Target, a PIN domain nuclease from a Verrucomicrobiota bacterium: MATTRARRVGMTGLLDTNVALYLLGGRLAARLPTGSYGVSVITEMELLAWPSLTTEEEKKVRQFLGQLVICELTPTIRARAVQLRREQHLKLPDAVVCATAMEFGVELWTNDTTLAKVPGLACRAVNLLA

Starting binder, a 119-residue nanobody: QVQLVESGGGLVQAGGSLRLSCAASGITSPIIAMGWYRQAPGKERELVAGILEINGDTYYADSVKGRFTISRDNAKNTVYLQMNSLKPEDTAVYYCAALTLRDLGKLYWGQGTQVTVSS

The site combined hydrophobic target residues (Leu21, Tyr22, Leu24, Val61) with polar ones (Asn18, Glu46, Glu57, Lys60), all on helices. Target loops added Arg27, Trp50 and the C-terminal Leu128 and Ala130. The nanobody reached this surface with all three CDRs and part of its framework.

Every structure and outcome here was computationally predicted, and none was tested experimentally. Numbering is sequential along each chain, without an antibody scheme. Mutations are always in the binder, and each design was compared with the template, the best design up to that point.

## Design 1

Thr28Val/Ile54Leu was predicted to bind more weakly than the starting nanobody. In CDR1, Thr28 had only grazed target Glu57, while Ile54 in CDR2 had rested against target Thr17, Leu21 and Glu46. The variant could not be placed reliably, so its contacts offered no explanation.

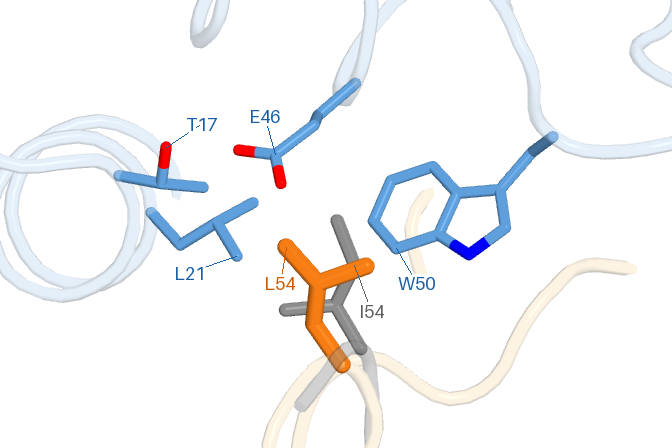
Ile54Leu beside target Thr17, Leu21, Glu46 and Trp50, with the old side chain gray, the new one orange and the target's residues blue. The close-ups each come from a single predicted structure, whose polar contacts are dashed; the text follows the consensus of the predictions, so the two can differ.

## Design 2

Ser29Asn/Leu52Ile was predicted to diminish binding sharply. Ser29 in CDR1 had hydrogen-bonded to target Glu57, and Leu52 in CDR2 had lain against target Asn18, Leu21 and Tyr22. No dependable pose emerged. Isoleucine branches closer to the backbone and may have fitted that surface poorly, though the longer Asn29 could also have been responsible.

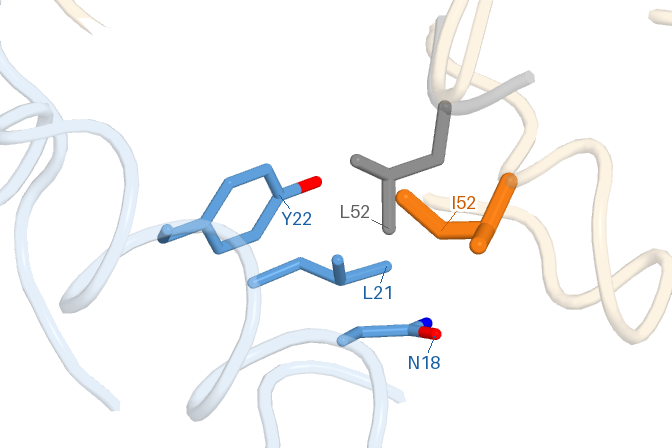
Leu52Ile with target Asn18, Leu21 and Tyr22.

## Design 3

With Ile54Leu/Leu104Pro, the nanobody was predicted to bind more tightly. Leu54 kept target Leu21 and Glu46 but exchanged Thr17 for Trp50, plausibly a better partner for a hydrophobic side chain. In CDR3, Pro104 met target Gly25 where leucine had met Leu24. Binder Pro30 also reached target Glu57, and binder Asp57 no longer sat near the like-charged target Asp112.

Neither mutation was isolated, but Leu54 was evidently tolerable, casting suspicion on Val28 or the pairing in design 1. This design became the template.

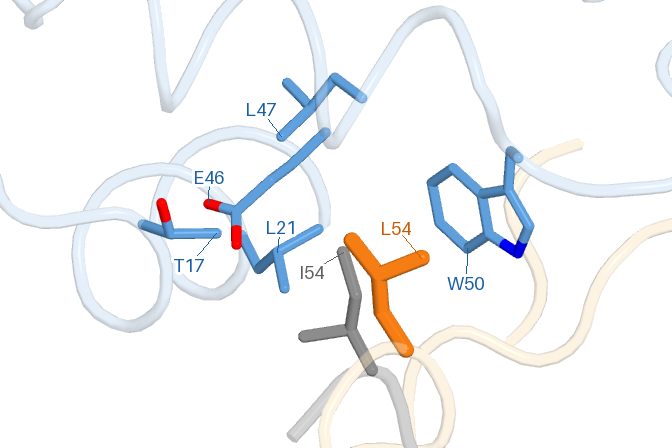
Ile54Leu among target Thr17, Leu21, Glu46, Leu47 and Trp50.

## Design 4

Ser29Ile/Ile32Arg/Asp57Glu/Tyr59Phe was predicted to bind far more weakly and yielded no trustworthy pose. In the template, Ser29 had lain at the edge of target Glu57, Ile32 against target Leu21 and Trp50, and Tyr59 against target Leu128. Binder Asp57 had hydrogen-bonded to target Asn18. A charged arginine on the hydrophobic Leu21 and Trp50 patch was a likely liability, although the four mutations could not be separated.

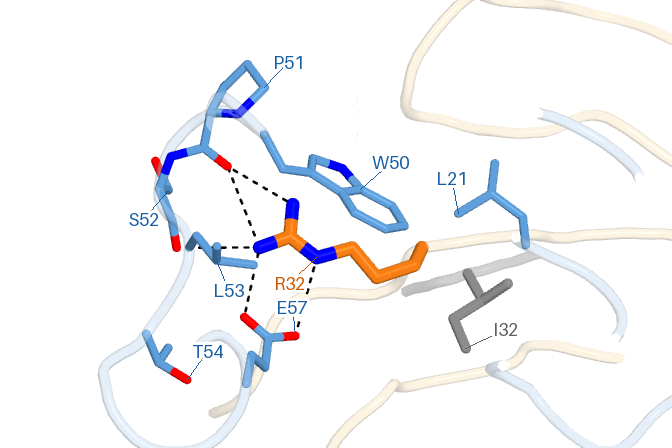
Ile32Arg near target Leu21, Trp50, Leu53 and Glu57.

## Design 5

Ile32Leu/Asp57Asn/Leu99Gln/Leu101Ile was predicted to diminish binding greatly. Besides altering the partners of target Trp50 and Asn18, it changed two CDR3 leucines. Leu99 had covered target Gly25 and Arg27, and Leu101 had nestled among target Leu24, Trp50, Glu57 and Val61. With the variant's placement uncertain, the loss could not be traced to any one contact.

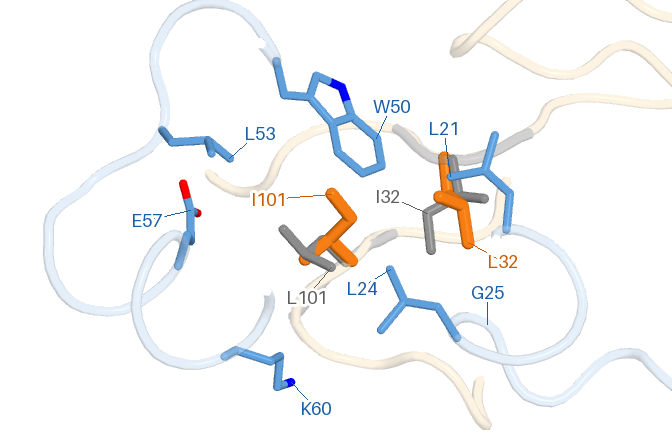
Leu101Ile and Ile32Leu laid onto the earlier design's pose, with target Leu21, Leu24, Trp50 and Glu57.

## Design 6

Ile32Leu/Leu99Gln was predicted to bind much more weakly, again without a reliable pose. These two mutations from design 5 were therefore enough to cause a large loss on this template. Reshaping the side chain against target Leu21 and Trp50 while making the one over target Gly25 and Arg27 polar may have left too little hydrophobic contact.

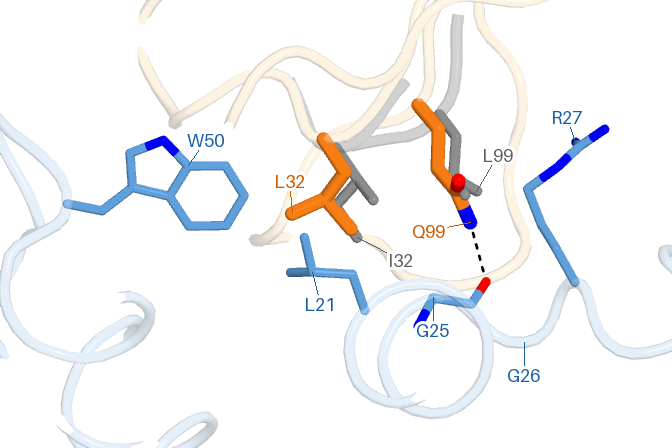
Leu99Gln and Ile32Leu with target Leu21, Gly25, Arg27 and Trp50.

## Design 7

For Leu101Trp/Pro104Leu, the prediction was much weaker binding, with no settled pose. Pro104, which had touched target Gly25, merely reverted to the starting leucine. That made Trp101 the stronger suspect, since its large ring may not have fitted between target Leu24, Trp50, Glu57 and Val61.

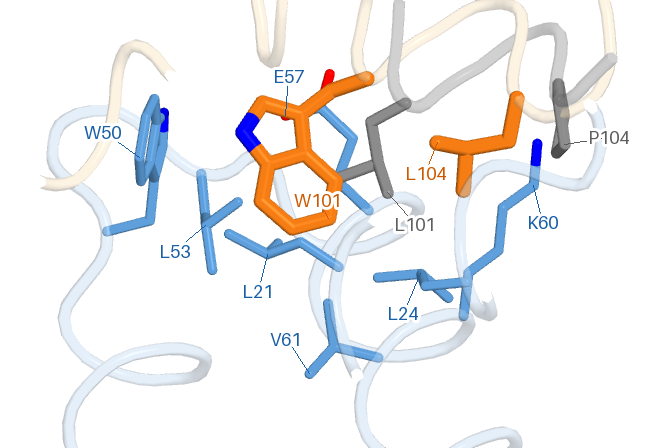
Leu101Trp and Pro104Leu with target Leu24, Trp50, Glu57, Lys60 and Val61.

## Design 8

Leu52Asp/Leu54Gln/Arg102Tyr was predicted to diminish binding severely, and the complex could not be modelled with confidence. Both CDR2 leucines had contacted target Leu21, with Leu52 also on target Tyr22 and Leu54 on target Trp50. Polar replacements probably suited this greasy surface badly. Tyrosine also could not reproduce the salt bridge from Arg102 in CDR3 to target Glu57.

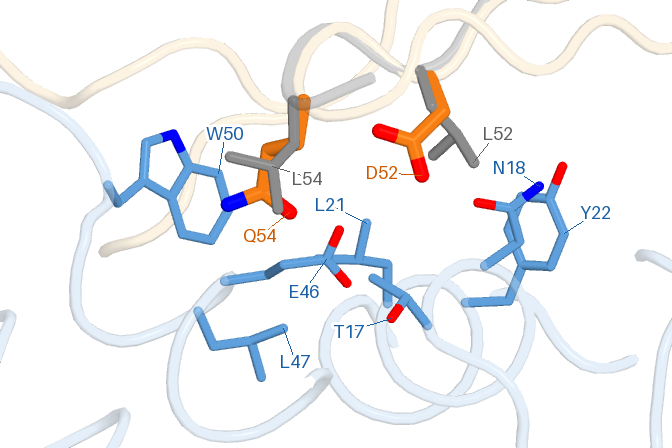
Leu54Gln and Leu52Asp laid onto the earlier design's pose, with target Asn18, Leu21, Tyr22 and Trp50.

## Design 9

Ser29Thr/Asn55Tyr was predicted to bind far more weakly. Thr29 made a hydrogen bond to target Glu57, which serine had only brushed in this template. In CDR2, however, Tyr55 gave up asparagine's hydrogen bond to target Asn18 and leaned on target Glu46 instead. Binder Arg102 also lost its salt bridge. The forfeited polar contacts apparently outweighed the new one.

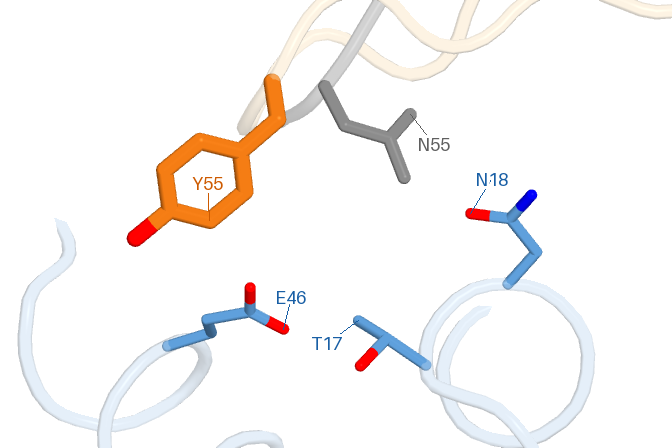
Asn55Tyr with target Thr17, Asn18 and Glu46.

## Design 10

Ile32Leu/Ala33Glu/Leu99Gln was predicted to boost binding. Ala33 in CDR1 had made no lasting contact, whereas Glu33 formed a salt bridge with target Arg27. Leu32 kept target Trp50 and traded Leu21 for Leu24. Gln99 stayed against target Gly25 and Arg27 and added a hydrogen bond to the Gly25 backbone. Binder Leu101 lost touch with target Trp50, and binder Leu107 with target Arg27.

Design 6 differed only in lacking Ala33Glu, so that mutation turned a large predicted loss into a gain, most likely through the charge pair. All three mutations entered the template.

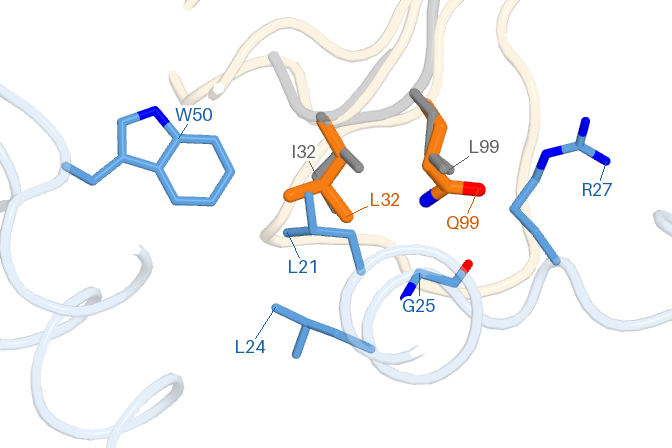
Ile32Leu and Leu99Gln with target Leu21, Leu24, Gly25, Arg27 and Trp50.

## Design 11

Weaker binding was predicted for Pro30Asp/Asp57Thr/Gln99Phe. Pro30 in CDR1 had lain against target Trp50 and Glu57; aspartate lost the tryptophan and put a negative charge beside the glutamate. Phe99 touched target Arg27 but could not supply glutamine's hydrogen bond to target Gly25. Binder Thr57 preserved the bond to target Asn18, making the other two mutations the likelier causes.

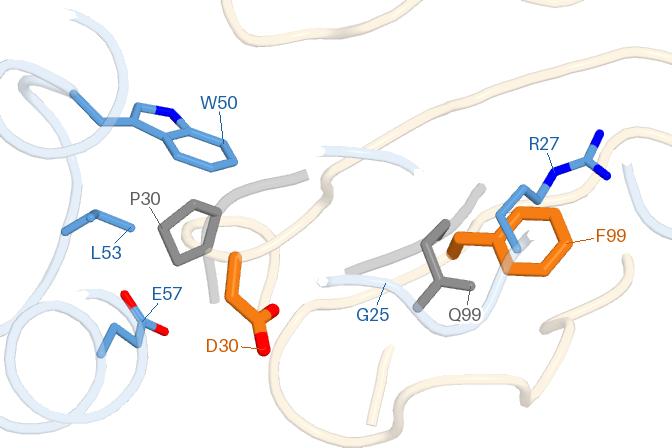
Pro30Asp and Gln99Phe with target Gly25, Arg27, Trp50 and Glu57.

## Design 12

Asp57Tyr/Pro104Leu was predicted to bind more tightly and became the template. Tyr57 still lay against target Asn18, though without the hydrogen bond. Leu104 returned from target Gly25 to Leu24, a natural hydrophobic partner, while binder Leu32 and Leu101 withdrew from that residue. Leu101 gained a backbone hydrogen bond to target Lys60. These mixed changes did not clearly explain the gain, but Leu104's presence strengthened the case against Trp101 in design 7.

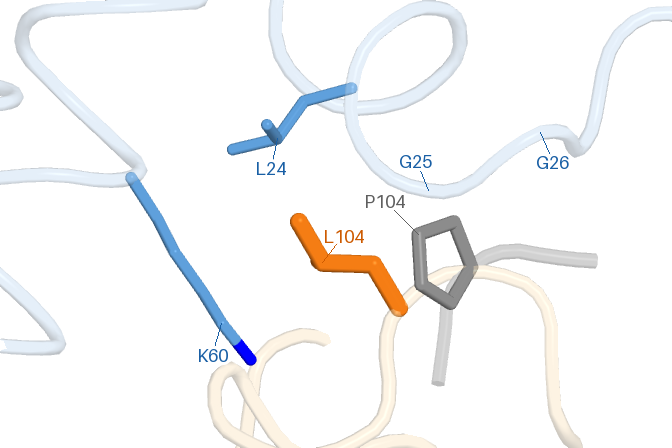
Pro104Leu with target Leu24, Gly25 and Lys60.

## Design 13

Ser29Asp/Arg102His was predicted to diminish binding. Asp29 replaced serine's hydrogen bond to target Glu57 with a close approach of like charges, echoing Asp30 in design 11. His102 retained the backbone hydrogen bond to target Lys60, although binder Leu101 lost its own and binder Tyr59 left target Tyr22. Repulsion from target Glu57 was the most plausible cause.

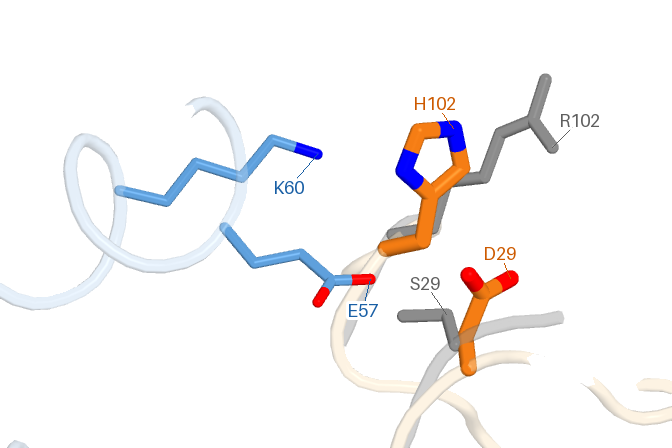
Arg102His and Ser29Asp with target Glu57 and Lys60.

## Design 14

Tyr57Asn/Leu101Ile was predicted to leave binding about unchanged, and the template was kept. Asn57 restored a hydrogen bond to target Asn18. Ile101 held on to target Trp50 and Glu57 and reached Leu53, but lost Val61 and the backbone bond to Lys60. Binder Arg102 regained its salt bridge to target Glu57, while binder Gly105 lost a backbone bond to target Gly25. Gains and losses seemed to cancel.

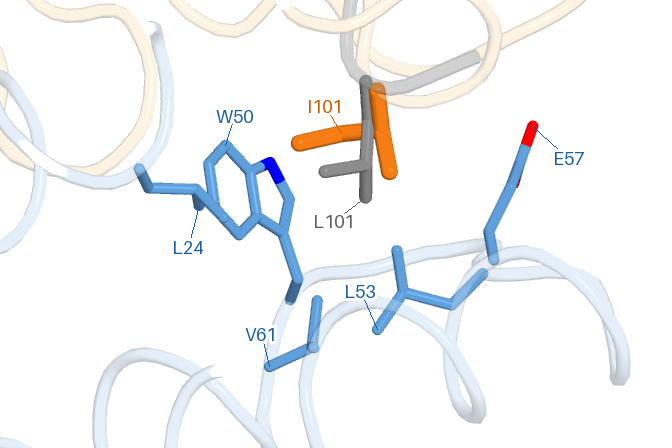
Leu101Ile among target Leu24, Trp50, Leu53, Glu57 and Val61.

## Design 15

Leu32Ile/Tyr57Asp/Gln99Asn/Arg102Glu was predicted to boost binding. Ile32 kept target Trp50 and shifted from Leu21 to Leu24, and Asp57 recovered the hydrogen bond to target Asn18. The shorter Asn99 still bonded to the backbone of target Gly25, with less surrounding contact. Binder Glu33 additionally reached target Tyr22, and binder Leu101 regained target Leu24.

Glu102 kept the backbone bond to target Lys60, which does not require a particular side chain. Its negative charge may have suited that lysine, but no salt bridge appeared. No single mutation could be credited, and all four passed into the template.

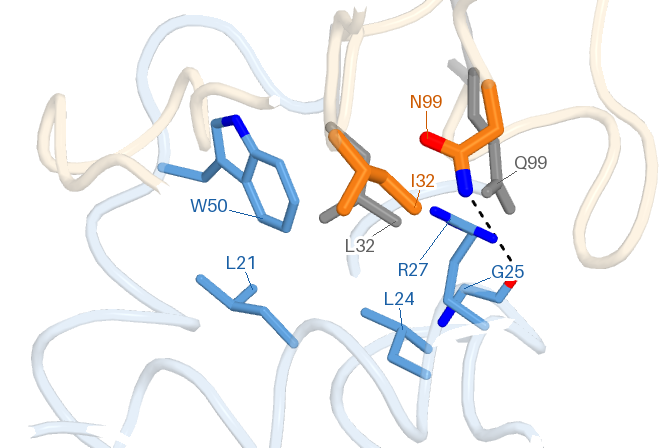
Leu32Ile and Gln99Asn with target Leu21, Leu24, Gly25, Arg27 and Trp50.

## Design 16

With Glu33Asn/Asn99Gln, the nanobody was predicted to bind more weakly. Neutral Asn33 lost the salt bridge to target Arg27 and the contact with target Tyr22. Gln99 kept the bond to target Gly25 and touched Arg27, but binder Ile32 and Leu101 left target Leu24, and binder Gly105 lost its backbone bond. Since Gln99 had served in earlier templates, the missing charge was the likelier cause, consistent with designs 6 and 10.

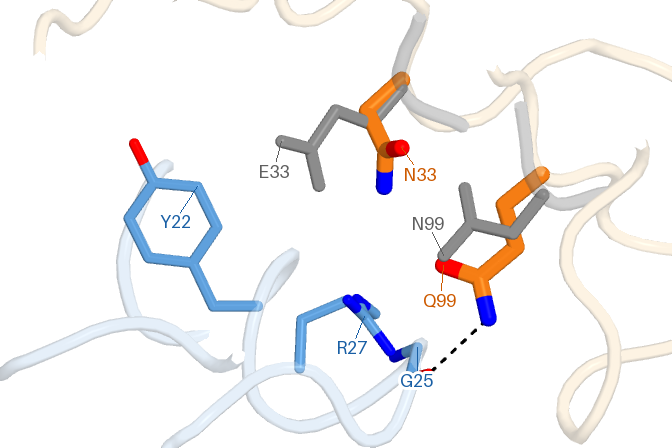
Asn99Gln and Glu33Asn with target Tyr22, Gly25 and Arg27.

## Design 17

Ile32Tyr/Leu107Tyr was predicted to bind much more weakly. Position 107 in CDR3 only skimmed target Arg27 with either side chain. Tyr32 kept target Trp50, gave up Leu24, contacted Leu21 and Gly25, and hydrogen-bonded to the Leu21 backbone. Despite these additions, its bulk may have displaced the nanobody: binder Glu33 left target Tyr22, and framework contacts with target Leu128 and Ala130 were rearranged.

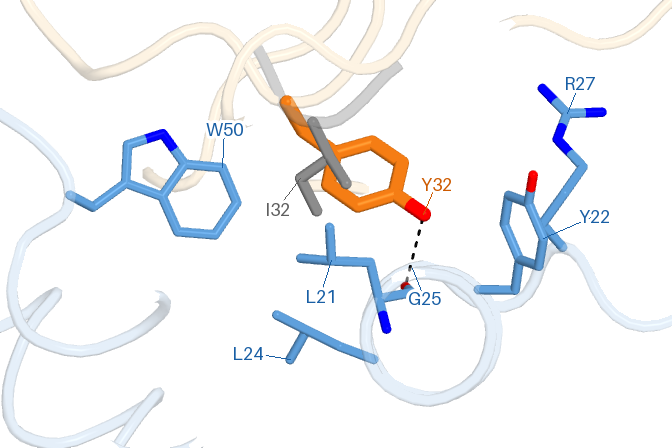
Ile32Tyr with target Leu21, Tyr22, Leu24, Gly25 and Trp50.

## Design 18

A steep drop in binding was predicted for Leu54Pro/Asn99Asp. Pro54 still touched target Leu21 and Trp50 but no longer reached target Leu47, and its ring may have constrained CDR2. Asp99, whose charged side chain cannot donate a hydrogen bond, lost the link to the target Gly25 backbone and made no salt bridge with target Arg27. Binder Ser29 also lost its bond to target Glu57, and binder Glu33 its contact with target Tyr22.

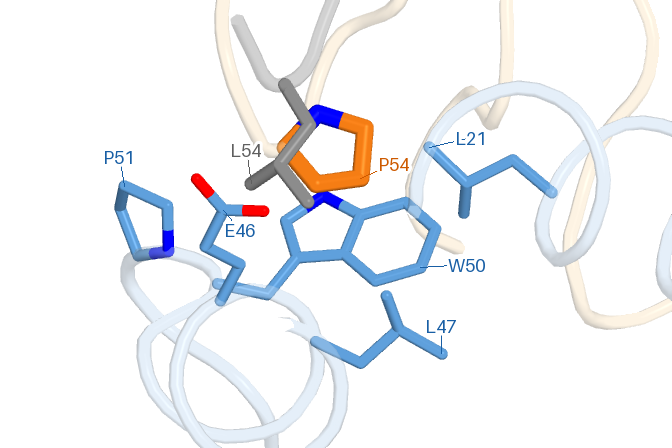
Leu54Pro with target Leu21, Glu46, Leu47 and Trp50.

## The best design

Design 15 was the best overall: QVQLVESGGGLVQAGGSLRLSCAASGITSPIIEMGWYRQAPGKERELVAGILELNGDTYYADSVKGRFTISRDNAKNTVYLQMNSLKPEDTAVYYCAANTLEDLGKLYWGQGTQVTVSS

Its net mutations were Ala33Glu/Ile54Leu/Leu99Asn/Arg102Glu. It was predicted to bind far more tightly than the starting nanobody, and its interface was modelled with confidence.

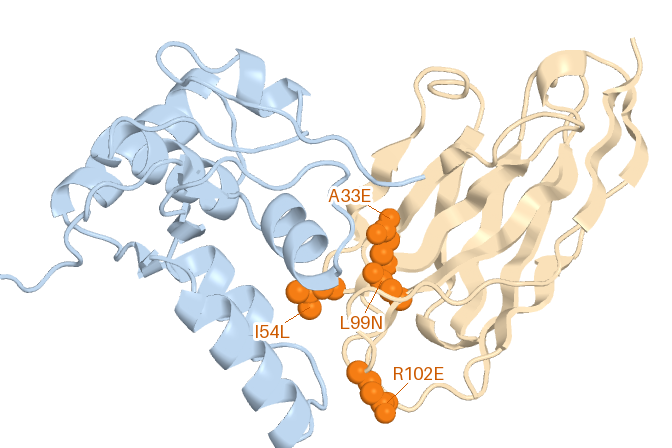
The whole final complex, with the target pale blue, the binder pale orange and side chains that differ from the start as orange spheres.

## What this target wants

The predictions favored medium-sized aliphatic side chains at binder positions 32, 52, 54 and 101, supported by Pro30 and Leu104, over the target surface formed by Leu21, Tyr22, Leu24, Leu47, Trp50 and Val61. Around this core, the best-supported choice was Glu33, paired with target Arg27.

They also favored Asn99 as a donor to the target Gly25 backbone, Asn55 toward target Asn18, and Ser29 toward target Glu57. Binder position 57 tolerated several side chains, with aspartate in the best design. CDR3 added backbone bonds to target Lys60 and Gly25, while binder Tyr37, Leu47 and Tyr59 held the target's C-terminal Leu128 and Ala130.

The predictions argued against acidic residues at binder positions 29 and 30, bulky aromatics at 32, 55 and 101, charged or polar residues in the hydrophobic core, proline at 54, and side chains unable to donate a hydrogen bond at 99 once Glu33 was present. Most of these appeared alongside other mutations, so each is an inference from the pattern across designs.